Engineer: The site on holo-[acyl-carrier-protein] synthase from Paenibacillus is largely helical and mixes oily side chains with charged ones. A binder has to cover nonpolar surface without stripping water from polar groups that it cannot pair. Our binder is a nanobody of 118 residues.

The target sequence is: MIRGIGMDLVSISFVEQMLEKCGELFVQQYYSMEERELFACKKRHAEHFLAGRFAAKEALLKAIGTGMNCELDWNELEFLNHPGGQPYLVRSRSLEPYVQQQDSIHVSISHHGDYAAAFIIIESSQ

The starting nanobody is: EVQLVESGGGLVQPGRSLTLSCAASGFTVSNRFMGWYRQAPGKQRELVAAIAREAIQYADSVKGRFTISRDNAKNSIYLQMNSLRPEDTALYYCARIIPRDNRELFVWGQGTQVTVSS

Predicted complex (target, then binder):
Amino acid sequence: MIRGIGMDLVSISFVEQMLEKCGELFVQQYYSMEERELFACKKRHAEHFLAGRFAAKEALLKAIGTGMNCELDWNELEFLNHPGGQPYLVRSRSLEPYVQQQDSIHVSISHHGDYAAAFIIIESSQ
Amino acid sequence: EVQLVESGGGLVQPGRSLTLSCAASGFTVSNRFMGWYRQAPGKQRELVAAIAREAIQYADSVKGRFTISRDNAKNSIYLQMNSLRPEDTALYYCARIIPRDNRELFVWGQGTQVTVSS
Repeated sequence: MIRGIGMDLVSISFVEQMLEKCGELFVQQYYSMEERELFACKKRHAEHFLAGRFAAKEALLKAIGTGMNCELDWNELEFLNHPGGQPYLVRSRSLEPYVQQQDSIHVSISHHGDYAAAFIIIESSQ
Repeated sequence: EVQLVESGGGLVQPGRSLTLSCAASGFTVSNRFMGWYRQAPGKQRELVAAIAREAIQYADSVKGRFTISRDNAKNSIYLQMNSLRPEDTALYYCARIIPRDNRELFVWGQGTQVTVSS
């Protein structure tokens, strides 16, 4: 049973502007330590990486359906990659109020032109 | 409803100090991306100081003189302004900073006036 669906598009130019204006404050507020370390290792297209993760976090919040009063800190929403490159959401204790432990969370991230897109499905076992 | 209410502005002589306060309602200030901005007459609103979870940033013109802080128990942020100069004269705004929807969104307070003159 699908419990929630979310999608979002993030402009890479917007991320570039935020990095220029707010620098470390932006990355520390919106990205986990592990995500920030991955960003620091990027030689090219670091903004694509950040925009993809930002889109995934927006999409997750839409799929959860909290919108207004979500107490989640964005840097506690952590998306990493499997060895084959597929993105996945790290299940943390901060997510427990919003997703059930038996739920499956499916993530897809794509980039084209000035945009990153992310798609999230939350699937209940029953 | 999200609201920000500034206080602590006033008229002071150069070299003196002021503390601005910003009380938040409708959300908790803990770990939020917030800041102080100022707007002098005829100029654009500019960042003075910002605070995120663990990081603080100051405008170059105020480094070493101003200190931003957060008090989670009072649900407030503060700006301690030391060694005030006439060029610090401005309307000071508290803001919640929300980079969303491919733009930088803000929740602004009403502003509090700081005037530094002899």

Analyst: Every structure and every change in binding here is computed, and none is measured. Numbering runs sequentially along each chain, without an antibody scheme. The starting nanobody has no reliably predicted position on the target. It is the running best at the outset, and each step makes a substitution in the running best and is compared with it.

Engineer: What does F33Y do in the binder's CDR1?

Analyst: It is expected to reduce affinity. Tyrosine adds a hydroxyl to the ring, but neither version is placed on the target with any certainty, so contacts cannot explain the loss. Phe33 stays.

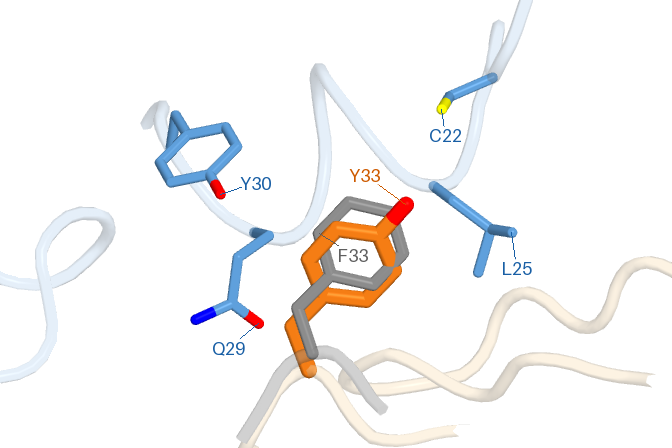
F33Y is shown with the old side chain in gray, the new one in orange, and target residues Cys22, Leu25, Gln29 and Tyr30 in blue. In every panel, a dashed line is a polar contact in that particular model; the text counts only contacts that most of the models share.

Engineer: And E104D, in CDR3?

Analyst: That is a poorer predicted binder. Aspartate keeps the negative charge on a side chain one carbon shorter. The binding geometry is uncertain before and after, so no particular interaction can be blamed, and Glu104 is kept.

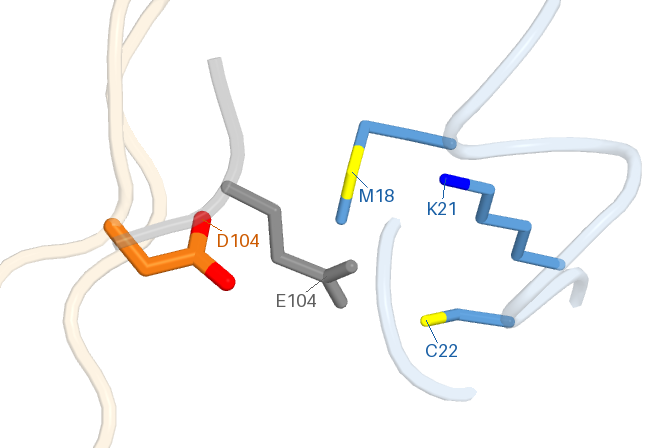
E104D is shown with target residues Met18, Lys21 and Cys22.

Engineer: How does A55L fare in CDR2?

Analyst: It is expected to reduce affinity too. A methyl group gives way to a larger, branched hydrocarbon, but there is still no dependable picture of the complex to say why that hurts. The starting sequence remains the running best.

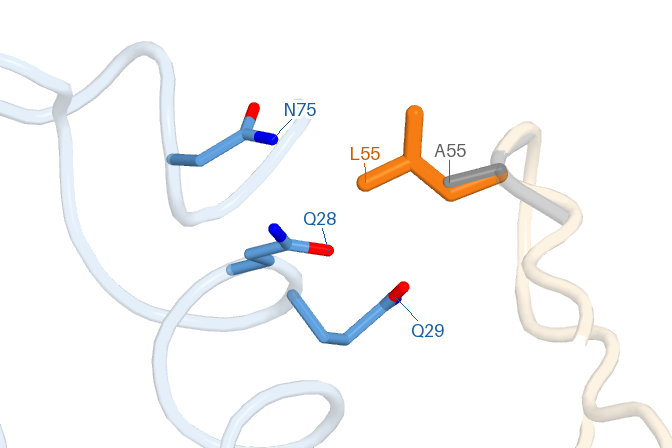
A55L is shown with target residues Gln28, Gln29 and Asn75, with the old binder laid onto the new pose.

Engineer: What about P99F, in CDR3?

Analyst: It is a far better predicted binder and becomes the running best. The nanobody now takes a well-defined position. Its Phe99 lies against the target's Phe14, Met18, Cys22, Phe26 and Tyr30, a hydrophobic pocket formed by helical residues, and makes a backbone hydrogen bond to Tyr30. Burying the ring probably anchors the loop. Removing proline also frees the backbone and restores its amide hydrogen, which may contribute.

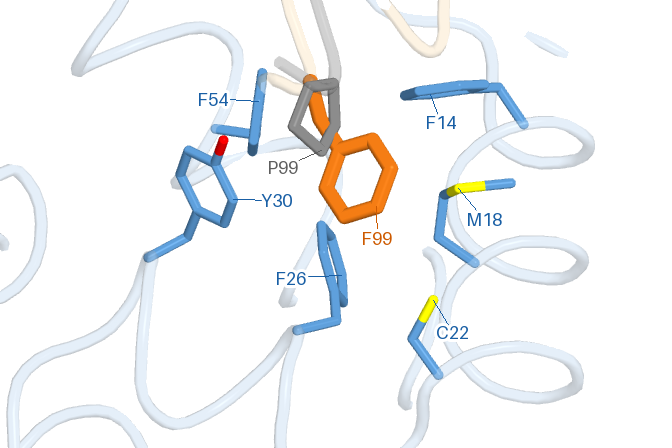
P99F is shown with target residues Phe14, Met18, Cys22, Phe26, Tyr30 and Phe54.

Engineer: What happens next door with R100Y?

Analyst: This substitution is expected to enhance affinity, and it is carried forward. Arg100 rests against the target's Glu58, Met68 and Trp74 and forms a salt bridge with Glu58. Tyr100 gives up the bridge but keeps those neighbours, so an aromatic ring may suit the methionine and tryptophan better.

Elsewhere, binder Leu105 gains contact with Met68, and binder Asp101 is no longer close to the like charge of Glu58, while binder Asn31 loses a backbone hydrogen bond to target Gln29. The gain may therefore extend beyond the ring itself.

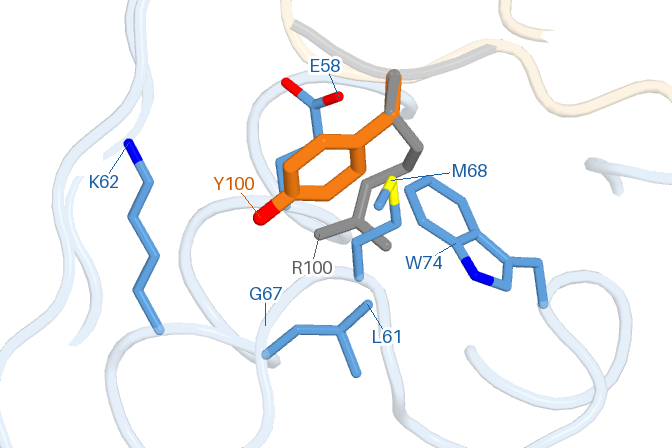
R100Y is shown with target residues Glu58, Leu61, Lys62, Gly67, Met68 and Trp74.

Engineer: And D101N, further along CDR3?

Analyst: Predicted affinity is about the same, so Asp101 stays. The aspartate sits near another negative charge, the target's Asp8. Asparagine removes that pairing and keeps the backbone hydrogen bond to target Glu58, which suggests that the repulsion costs little.

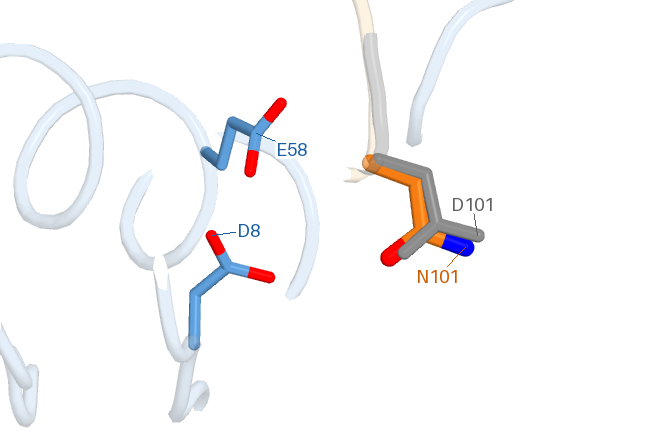
D101N is shown with target residues Asp8 and Glu58.

Engineer: What does F99I do?

Analyst: It gives a better predicted binder, the new running best. Ile99 keeps the contacts with target Phe14, Met18, Phe26 and Tyr30, along with the backbone hydrogen bond, and it meets Phe54 in place of Cys22. The pocket evidently does not require an aromatic ring, and a compact, branched hydrocarbon may match its shape more closely.

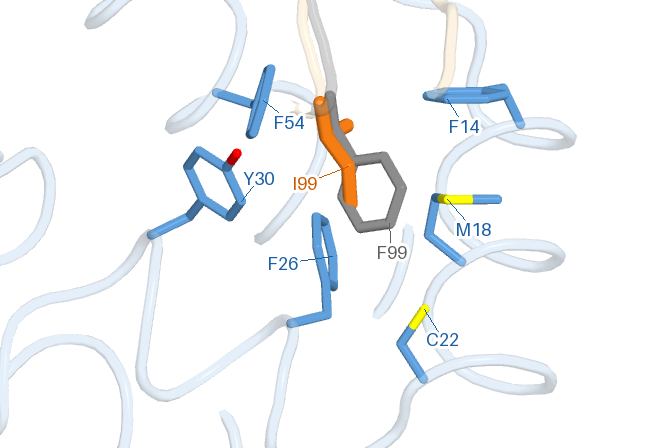
F99I is shown with target residues Phe14, Met18, Cys22, Phe26, Tyr30 and Phe54.

Engineer: How about I99P?

Analyst: That is expected to reduce affinity greatly. Where Ile99 occupies the pocket and bonds to target Tyr30, proline leaves the nanobody without a trustworthy placement again. Tyr100 is still present, so it appears unable to hold the complex in place when position 99 is proline. Ile99 is retained.

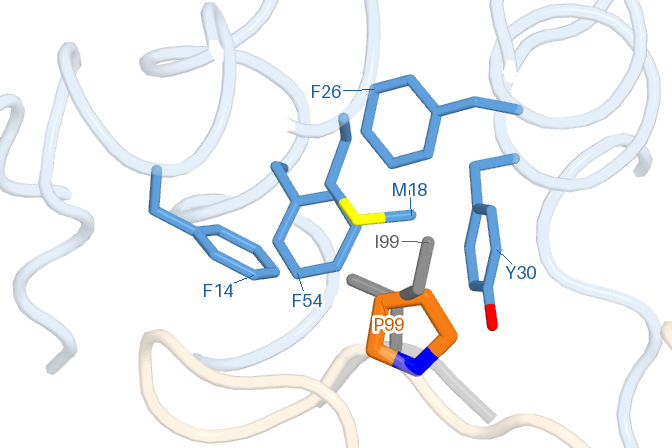
I99P is shown with target residues Phe14, Met18, Phe26, Tyr30 and Phe54.

Engineer: What comes of Y100E?

Analyst: The result is a poorer predicted binder, and Tyr100 stays. In the running best, the ring touches target Glu58, Gly67, Met68 and Trp74. Glutamate keeps only Met68, and binder Leu105 loses its own contact with that methionine. Less packing is a likely cause, and bringing an acid toward Glu58 may add to the cost.

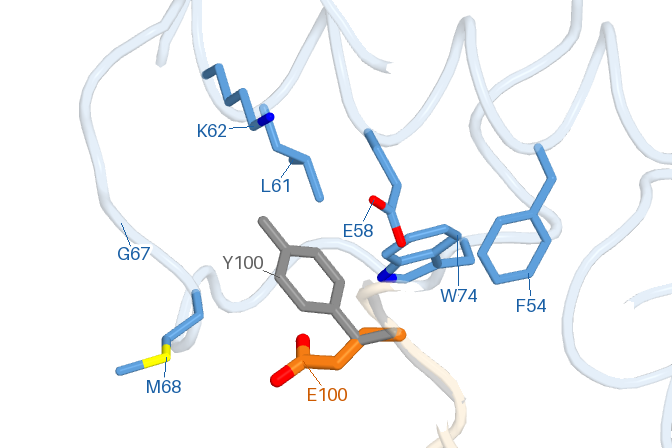
Y100E is shown with target residues including Glu58, Gly67, Met68 and Trp74.

Engineer: And D101I?

Analyst: It is a far poorer predicted binder, so Asp101 is kept. The contacts do not explain this, since the backbone hydrogen bond to target Glu58 survives and the like-charge pairing with Asp8 disappears, just as with asparagine. One possibility is that the loop needs a turn that aspartate and asparagine adopt readily, while isoleucine, branched close to the backbone, resists it.

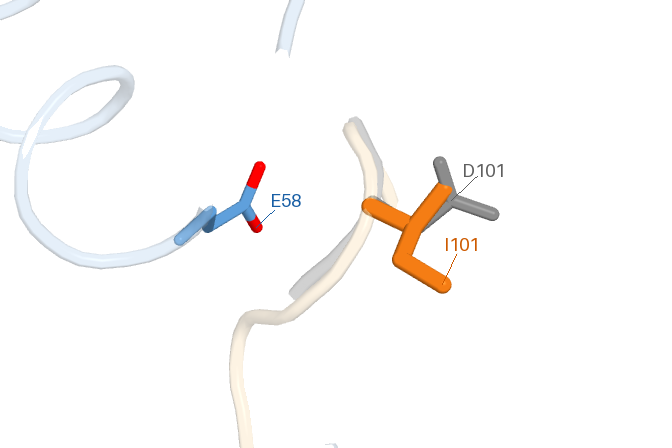
D101I is shown with target residue Glu58.

Engineer: What does I98V do in the same loop?

Analyst: It leaves expected affinity essentially unchanged. Ile98 sits against target Met68, whereas the shorter valine only grazes Met68 and Tyr30. That bit of packing seems to contribute little, and the running best keeps Ile98.

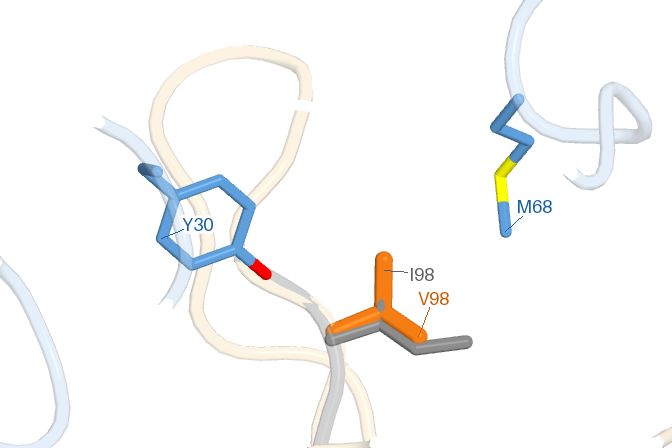
I98V is shown with target residues Tyr30 and Met68.

Engineer: How does D101G turn out?

Analyst: It is neither a better nor a poorer predicted binder, and Asp101 remains. Glycine makes the backbone hydrogen bond to target Glu58 with no side chain at all, and puts no charge near Asp8. Aspartate, asparagine and glycine are all common in tight turns, so their similar results fit the idea that backbone shape matters here more than charge.

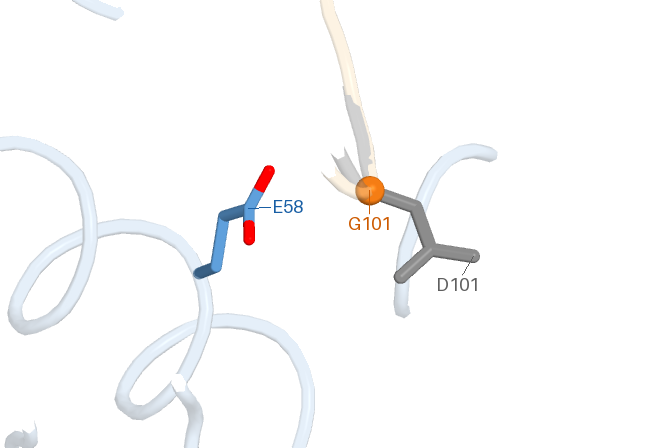
D101G is shown with target residue Glu58.

Engineer: What about L105Y, also in CDR3?

Analyst: Little change in affinity is expected, so Leu105 stays. Either side chain lies against target Met68, and the ring finds no additional partner. Meanwhile, the salt bridge to target Asp73 passes from binder Arg32 to binder Arg53, which may be an even trade.

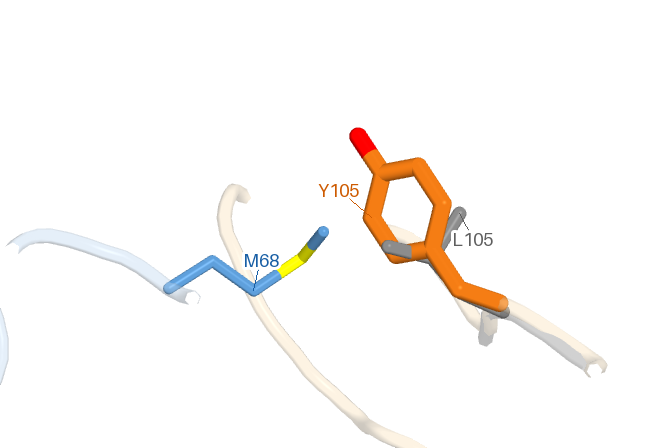
L105Y is shown with target residue Met68.

Engineer: Over in CDR2, what does R53K do?

Analyst: This step is expected to reduce affinity and is not kept. Arg53 lies along target Gln28, Gln29 and Asn75 and hydrogen-bonds to Asn75. Lysine only brushes them and lacks that bond. Binder Ala50 also loses contact with target Leu25, although binder Asn31 regains its backbone bond to Gln29. Since the charge is unchanged, the loss probably reflects packing and hydrogen-bond geometry.

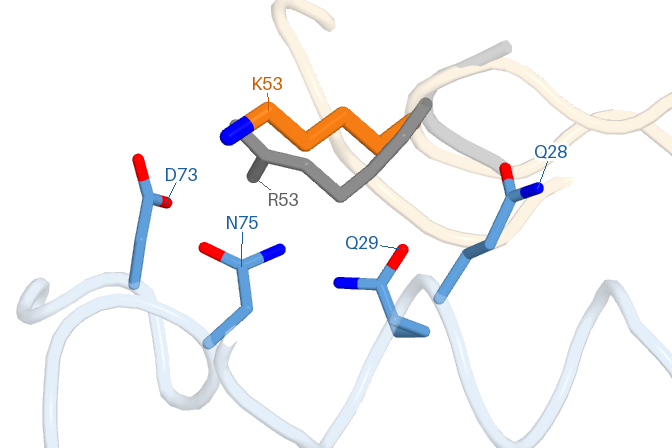
R53K is shown with target residues Gln28, Gln29, Asp73 and Asn75.

Engineer: And I97F, near the start of CDR3?

Analyst: It makes a poorer predicted binder, so Ile97 stays. The isoleucine has only glancing contact with target Tyr30, while phenylalanine settles against Cys22. Binder Glu104 gains contact with target Phe14, and binder Ile98 loses Met68. That loss alone is a weak explanation, given how little I98V changes. The larger ring may shift the loop unfavorably, but the contacts leave the cause open.

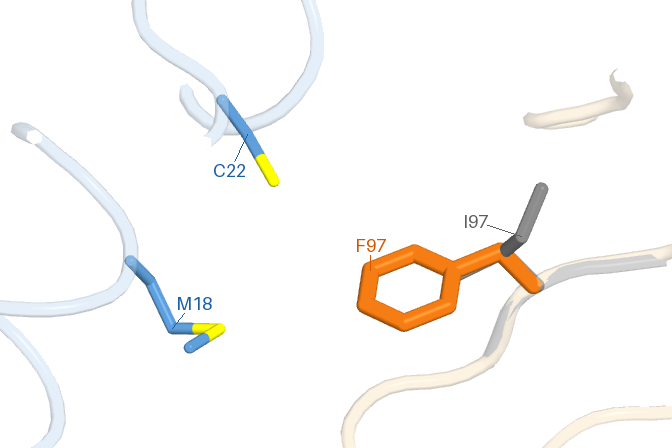
I97F is shown with target residues Met18 and Cys22.

Engineer: What happens with I99Y?

Analyst: It is expected to reduce affinity sharply, and Ile99 is kept. Tyr99 touches the same target residues as Phe99, with Cys22 in place of Phe54, and retains the backbone bond to Tyr30. Elsewhere, the binder's Ala50, Arg53 and Leu105 lose their packing against target Leu25, Gln28 and Met68 respectively, while binder Asn31 gains a backbone bond to Gln29. A bulky ring tipped with a hydroxyl may fit this oily pocket badly and unsettle the wider interface.

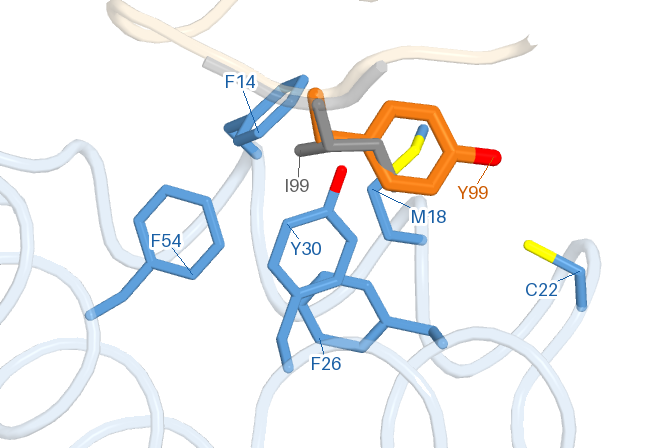
I99Y is shown with target residues Phe14, Met18, Cys22, Phe26, Tyr30 and Phe54.

Engineer: How does R53Q fare?

Analyst: Predicted binding is about level, so Arg53 remains. Glutamine gives up contact with target Gln29 but still rests against Gln28 and hydrogen-bonds to Asn75. A neutral residue thus matches arginine where lysine falls short, suggesting that these interactions matter more than positive charge.

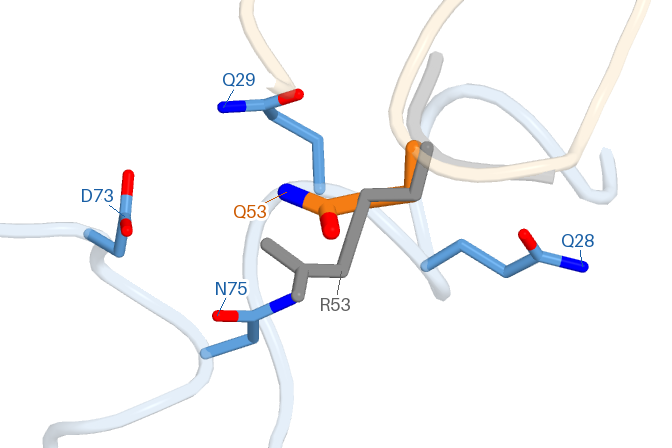
R53Q is shown with target residues Gln28, Gln29, Asp73 and Asn75.

Engineer: Which design comes out best overall?

Analyst: The one carrying P99I/R100Y, a far better predicted binder than the start, with a confidently modelled interface.

Its sequence is: EVQLVESGGGLVQPGRSLTLSCAASGFTVSNRFMGWYRQAPGKQRELVAAIAREAIQYADSVKGRFTISRDNAKNSIYLQMNSLRPEDTALYYCARIIIYDNRELFVWGQGTQVTVSS

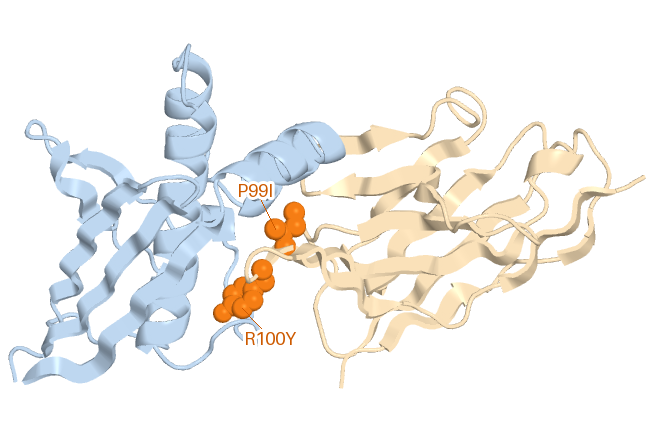
The whole final complex is shown with the target in pale blue, the binder in pale orange, and the side chains changed by P99I/R100Y as orange spheres.

Engineer: So what does this target want from a binder?

Analyst: The predictions favor a hydrophobic anchor at binder position 99, in the pocket lined by target Phe14, Met18, Phe26, Tyr30 and Phe54. Isoleucine does best of the residues tried. At position 100 they favor tyrosine over either charged alternative, spread across target Glu58, Gly67, Met68 and Trp74. Position 101 seems to need a small residue suited to turns, and position 53 a side chain that reaches target Gln28 and hydrogen-bonds to Asn75.

Around that core, binder Phe33 and CDR2 cover target Leu25, and binder Asn102 bonds to the backbone of target Leu9 and Ser11. Salt bridges join binder Arg32 to target Glu71 and Asp73, and binder Glu104 to target Lys21, though no step isolates their worth in this complex.

The predictions argue against proline or tyrosine at 99, glutamate at 100, isoleucine at 101, phenylalanine at 97 and lysine at 53. They favor nonpolar side chains that fit the surface they meet, since extra bulk alone brings no dependable gain.